# Designing a nanobody against glycine cleavage system H protein

The target is glycine cleavage system H protein from *Phenylobacterium zucineum*.

Target sequence: MRFTKDHEWVALDGDVATIGITAHAAEQLGDVVFVEVPEVGRQVKAGDAFAVVESVKAASDVYAPVTGEVVEANEALSGAPETVNAEPEAGGWFAKVRVADPAELDGLMDKAAYDAFVANS

Starting nanobody, numbered sequentially like the target: QVQLQESGGGLVQAGGSLRLSCTYSGQTSRANPVGWFRQAPGKERETVATIRRIASSAQYADAVKGRFTISRDNAKDTVYLEMNSLKPEDTAVYYCASLRNTLGELTPENWGQGTQVTVSS

Co-folded model of the target and the binder:
Amino acid sequence: MRFTKDHEWVALDGDVATIGITAHAAEQLGDVVFVEVPEVGRQVKAGDAFAVVESVKAASDVYAPVTGEVVEANEALSGAPETVNAEPEAGGWFAKVRVADPAELDGLMDKAAYDAFVANS
Amino acid sequence: QVQLQESGGGLVQAGGSLRLSCTYSGQTSRANPVGWFRQAPGKERETVATIRRIASSAQYADAVKGRFTISRDNAKDTVYLEMNSLKPEDTAVYYCASLRNTLGELTPENWGQGTQVTVSS
């Protein structure tokens, strides 16, 4: 599992990356009340804002960690946004992207680097 | 890549009104949060108002609350600042900026070139 400075996680299985927000981000947001996931078929570039999460206290953009095509989106979050709080790094995933450039994952943090990044923030 | 252009500035008497427009191009497939900022001569640039894409949650500096309204028209890729009950203290160059939104923290990413607003007594 890889991590971004914008608190996204990425889990790669073959050429498909599953993407969500970290447990840290979900905790910082508090009770999530709204999620907008990207449309399937959308082409994204690394760094694009491609989803939104909103809690009672704040809203955050979710930035694409990789370049590629959205092949699946977790539409269940529209009706059950609290899943992001309950299972942020499991059932609370936002989207799956078929990765165009696997080298982009080499620039992402591992867990130890992400934990250090969060501690120093 | 993202470019912003302000318009609608000018000279107005105290108590008057102006509407500023911020049109942006080169955007990703999602509308970014946008903010209006201003800089008076000899002063630092300050936030005037911000607006997010989804929650239509506008935020305002205390000095402009109740007088200024920020809004957006995503079909026209335009954000507006309606300025009413203008005071000489509102004289400044007004800038729009696209904002990065991470866990509710809005930080400027791309700036327009600015439009002058002058309020005479």

Every complex here is modeled, and every binding outcome is a prediction rather than a measurement.

## Candidate 1

The nanobody changes from R to S at position 52 and R to E at position 100. Computed binding goes down. In the parent sequence, R52 grazes target A59, while R100 forms a salt bridge with target D6 and rests against target Y63. Glutamate may repel D6, but the candidate cannot be placed reliably, so its contacts are unknown.

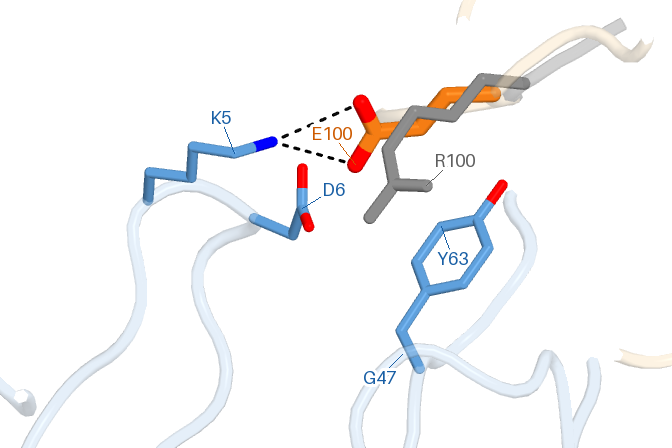
R to E at position 100, with the old side chain gray, the new one orange, and target K5, D6 and Y63 blue. Throughout, dashed lines are the polar contacts of just the one model drawn; the discussion ignores those that don't recur across predictions.

## Candidate 2

Changing T to I at position 28 and L to S at position 103 is predicted to be deleterious. Binder T28 originally touches target D48, and L103 nestles among target H7, A25, Q28 and L29. No dependable binding geometry emerges, perhaps because small, polar serine cannot fill that partly hydrophobic patch.

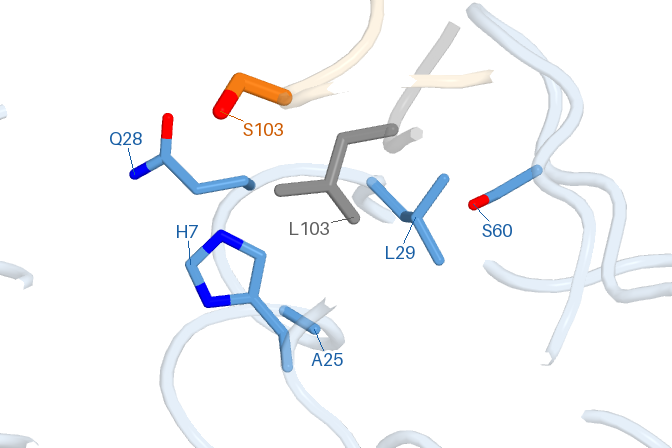
L to S at position 103, overlaid on the parent pose beside target H7, A25, Q28 and L29.

## Candidate 3

With N to V at position 101 and L to I at position 103, computed binding falls. The parent's N101 hydrogen-bonds to target A59, S60, D61 and Y63, mostly through its backbone. Both replacements branch close to the backbone and might distort this loop, CDR3, although their placement is uncertain.

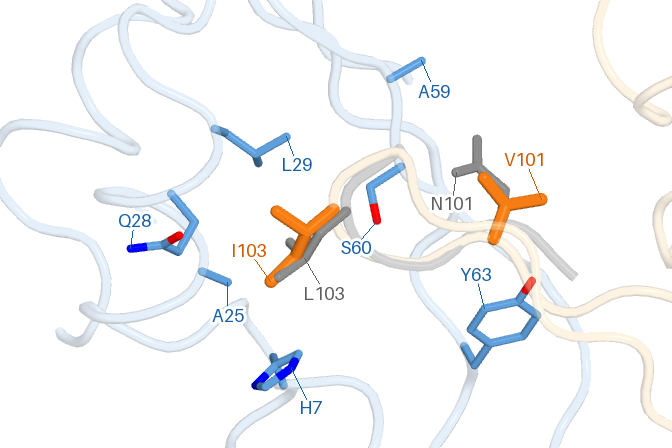
N to V at position 101 and L to I at position 103, with target H7, L29, S60 and Y63.

## Candidate 4

The changes are R to Y at position 30 and A to R at position 55, and together they are predicted to be beneficial. Position 30 gives up a salt bridge with target E36 but also stops placing a positive charge near target R42. Position 55, previously without a lasting contact, now meets target F34 and forms a salt bridge with target E54. Binder I54 also reaches target E36. Better charge matching at either site could explain the gain. This becomes the parent sequence.

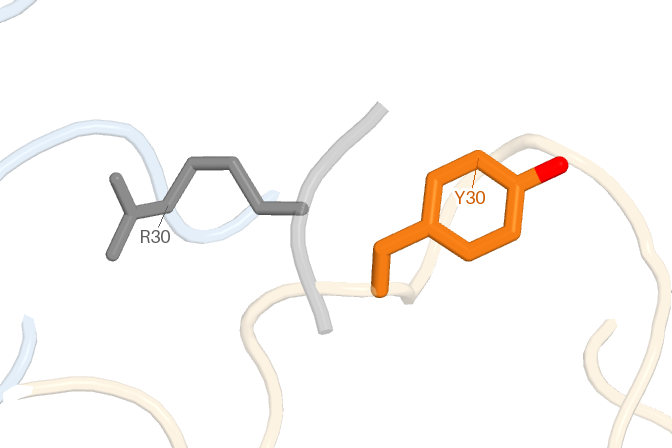
R to Y at position 30, with the old binder overlaid on the new pose and no target residue near enough to draw.

## Candidate 5

Swapping P to R at position 33 and R to K at position 55 is predicted to be neutral. Binder R33 turns a faint contact with target D61 into a salt bridge, and binder Q27 and S29 gain hydrogen bonds to target D48. However, K55 loses the bridge to target E54. These effects may cancel, and the parent sequence stays.

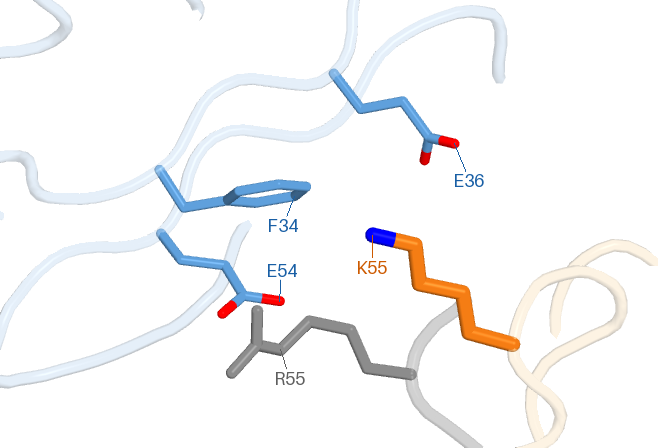
R to K at position 55, near target F34, E36 and E54.

## Candidate 6

This candidate combines R to H at position 53, R to M at position 55 and N to D at position 101. Computed binding drops sharply, leaving no trustworthy pose. Removing arginines near target E36 and E54 while adding an acid beside target D61 probably suits this acidic surface poorly.

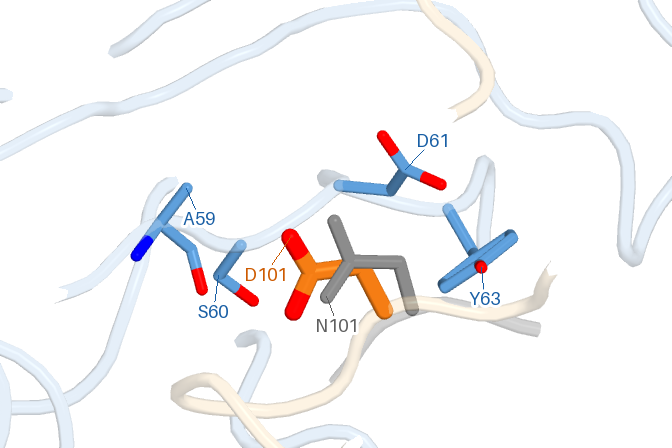
N to D at position 101, beside target A59, S60, D61 and Y63.

## Candidate 7

Together, T to L at position 28 and R to N at position 100 are predicted to be strongly deleterious. The parent's T28 only brushes target D48, whereas R100 engages target D6 and Y63. Asparagine may be too small to cover both, but the model is too uncertain to tell.

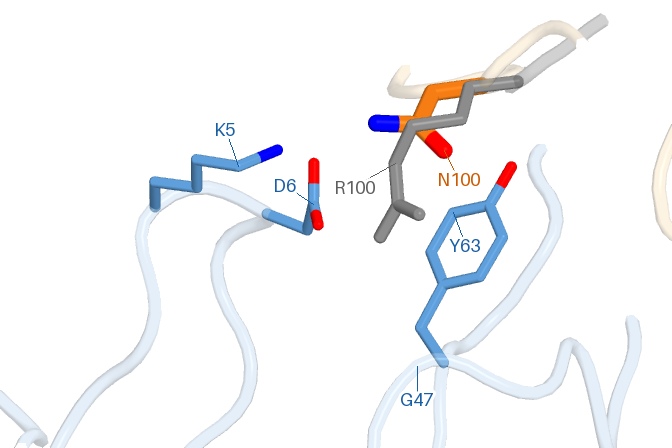
R to N at position 100, with target K5, D6 and Y63.

## Candidate 8

Computed binding goes down with R to H at position 55 and R to Y at position 100. Binder Y100 hydrogen-bonds to target K5 and D6 and still contacts Y63, but H55 only skims target F34 and E54. Both salt bridges disappear, along with binder N101's backbone bond to target S60, and those losses may outweigh the new bonds.

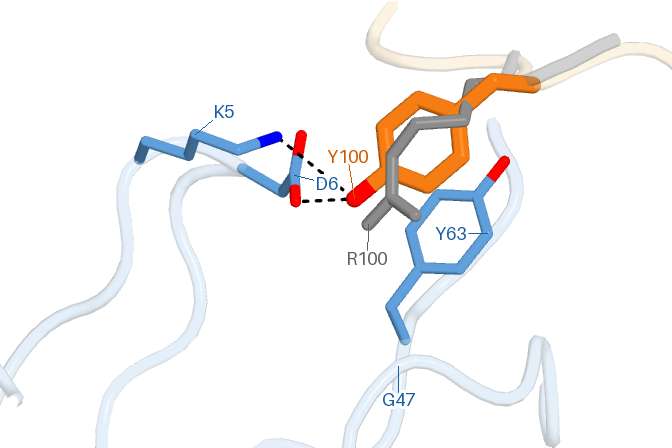
R to Y at position 100, near target K5, D6 and Y63.

## Candidate 9

Next come T to Y at position 28 and R to I at position 55, which lower computed binding. Binder Y28 finds no stable partner, and I54 loses touch with target E36. Binder I55 still lies against target E54 but cannot pair with its charge, a likely cost.

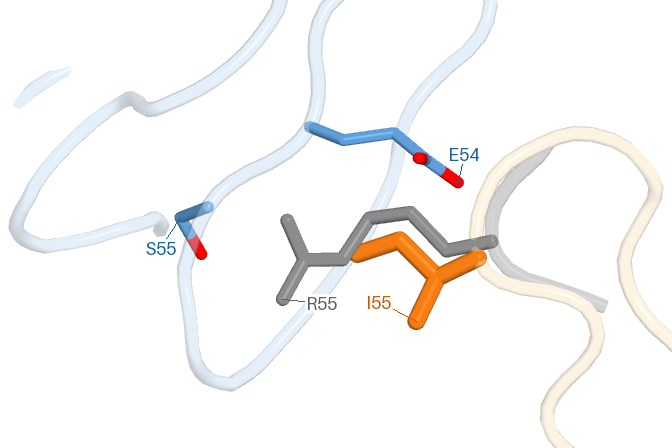
R to I at position 55, with the old binder overlaid on the new pose beside target E54 and S55.

## Candidate 10

Changing R to F at position 100 and N to D at position 101 sends computed binding steeply down. The complex is unresolved, but charge offers an explanation: the loop loses its positive partner for target D6 and puts a negative group near target D61.

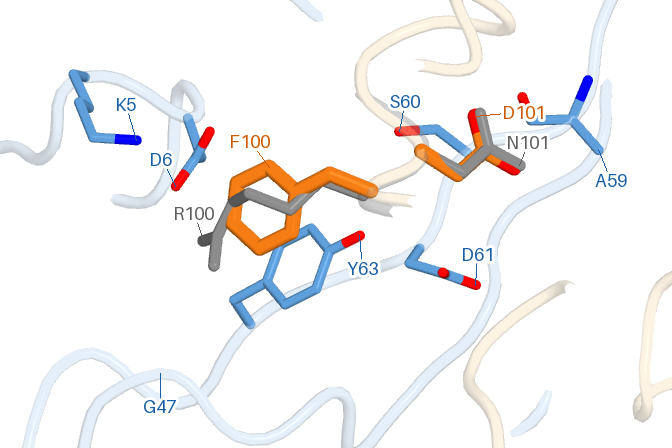
R to F at position 100 and N to D at position 101, with target D6, D61 and Y63.

## Candidate 11

The pairing of I to Y at position 54 and N to Q at position 101 is predicted to be deleterious. Position 54 trades target E36 and V52 for F34 and E54, while binder R55 leaves target F34. The longer Q101 loses hydrogen bonds to target A59 and S60. New contacts from binder Y30 to target E36 and F50 apparently do not compensate.

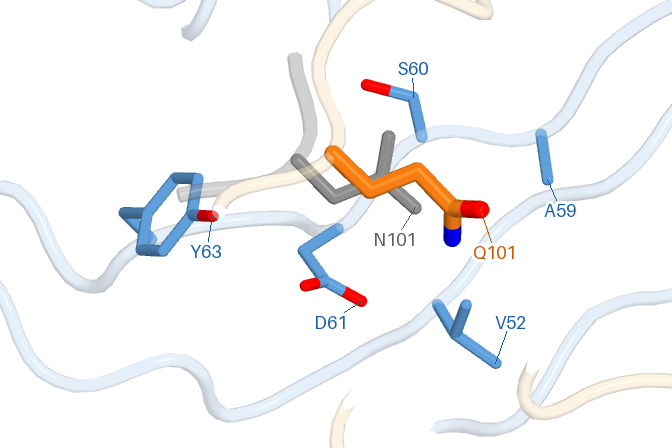
N to Q at position 101, beside target A59, S60, D61 and Y63.

## Candidate 12

With R to H at position 55 and R to W at position 100, computed binding declines. Neither replacement is likely to preserve the parent's salt bridges to target E54 and D6, though no reliable structure shows where the rings sit.

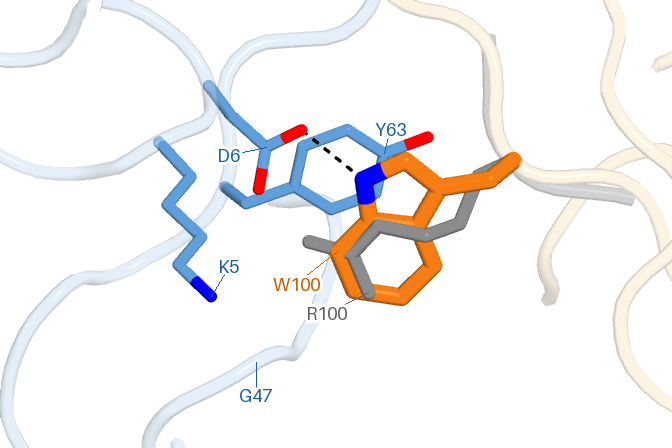
R to W at position 100, with target K5, D6 and Y63.

## Candidate 13

Here R to I at position 52 joins R to M at position 100, and the result is predicted to be deleterious. The parent's R52 leans on target A59, and its R100 pairs with target D6. The new contacts cannot be assigned, but shedding positive charge may be the cause.

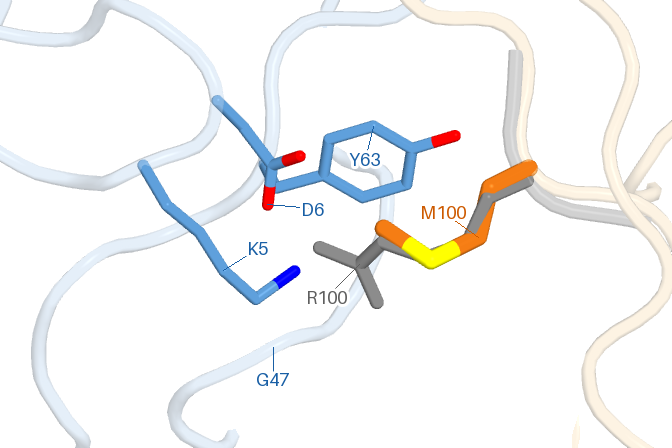
R to M at position 100, near target K5, D6 and Y63.

## Candidate 14

Changing P to N at position 33 and R to H at position 100 sends computed binding sharply up. Binder N33 hydrogen-bonds to target D61, which proline hardly reached. H100 exchanges the salt bridge with target D6 for a hydrogen bond, keeps target Y63 and avoids the like-charge encounter with target K5.

Elsewhere, binder Q27, R53 and I54 gain contacts with target D48, A49 and A59, while some contacts with target F34, E36 and S60 lapse. The added bonding and reduced repulsion may both help, and neither change can take sole credit. Both enter the parent sequence.

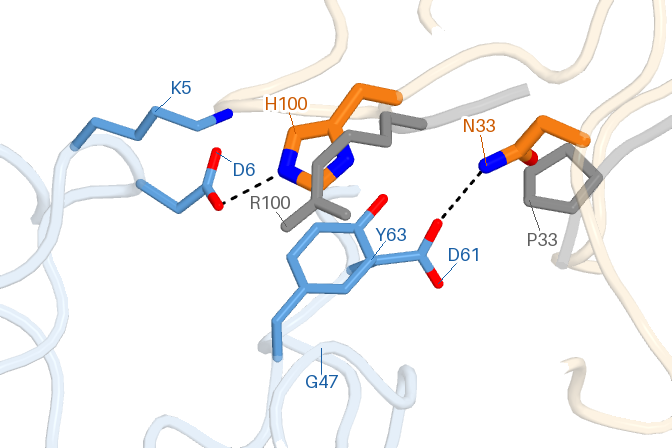
P to N at position 33 and R to H at position 100, with target K5, D6, D61 and Y63.

## Candidate 15

The combination of R to N at position 55, N to G at position 101 and L to F at position 103 is predicted to be strongly deleterious. Binder F103 retains leucine's contacts, but N55 lets go of target E54 and G101 keeps only backbone bonds. The pose shifts, breaking a salt bridge between binder R53 and target D61. Lost charge pairs and a floppier loop are plausible causes.

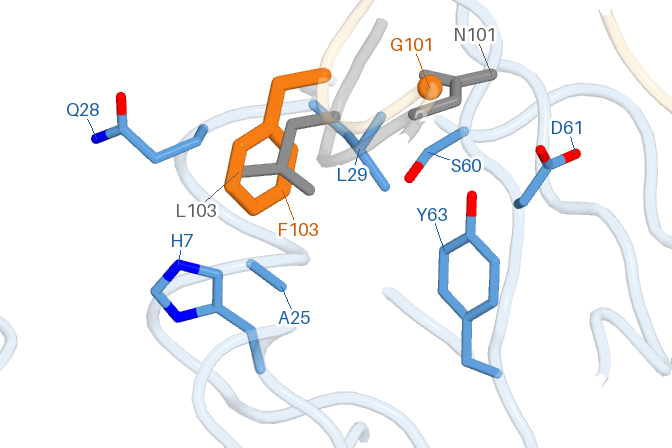
N to G at position 101 and L to F at position 103, with target H7, L29, D61 and Y63.

## Candidate 16

This candidate carries H to R at position 100, N to L at position 101 and T to I at position 102. Computed binding goes up. Binder R100 restores the salt bridge with target D6. L101 gives up asparagine's side-chain bonding but lies against target A59 and S60, its backbone bonding to S60, D61 and Y63. I102 loses threonine's hydrogen bond to target D6 yet covers both D6 and Y63.

The pose shifts, bringing binder Y30 to target R42 and binder N32 to target D61, while binder R53 and I54 lose some contacts. Snugger packing may contribute, though the changes cannot be separated. All three are kept.

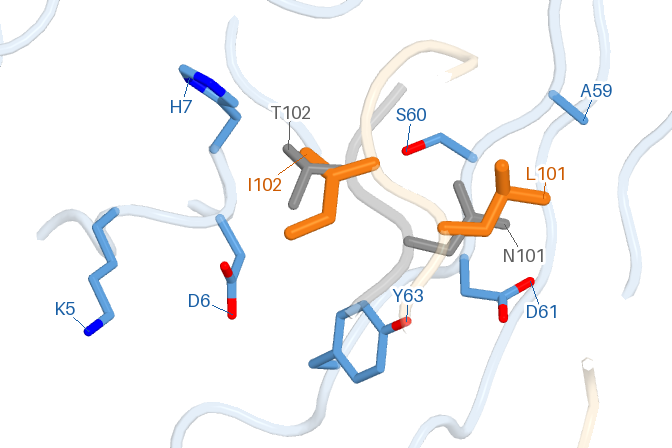
N to L at position 101 and T to I at position 102, with target D6, A59, S60 and Y63.

## What the predictions favor

Candidate 16 is the best overall, with a confidently modeled interface and computed binding far above the start. It carries the new residues Y30, N33, R55, L101 and I102.

Final sequence: QVQLQESGGGLVQAGGSLRLSCTYSGQTSYANNVGWFRQAPGKERETVATIRRIRSSAQYADAVKGRFTISRDNAKDTVYLEMNSLKPEDTAVYYCASLRLILGELTPENWGQGTQVTVSS

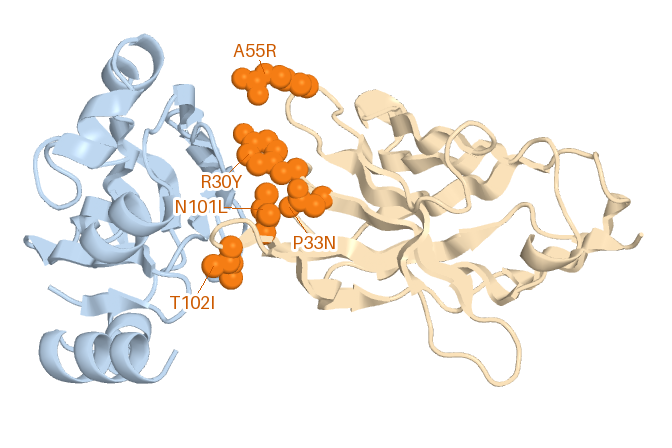
The final complex, with the target pale blue, the binder pale orange and side chains that differ from the start as orange spheres.

The predictions favor a CDR3 whose backbone, at positions 101, 103 and 104, bonds along the target strand from A59 to Y63. Hydrophobic side chains accompany it: L101 and I102 alongside the strand, and L103 against target H7, A25, Q28 and L29. Position 100 suits arginine or histidine, each engaging target D6 and Y63, although similar contacts do not rescue the tyrosine candidate.

Around that core, the models favor arginines at binder positions 52, 53 and 55 facing target E54 and E36, with I54 covering target F34 and V52. Neutral hydrogen-bonding side chains complete the interface: N32 and N33 at target D61, and Y30 at target R42.

The predictions argue against acids at positions 100 and 101, serine at 103, and giving up the bridge to target E54 without a compensating contact. Candidates with valine, glutamine or glycine at 101 also fare worse. Because every candidate combines changes, these preferences are inferences from combinations.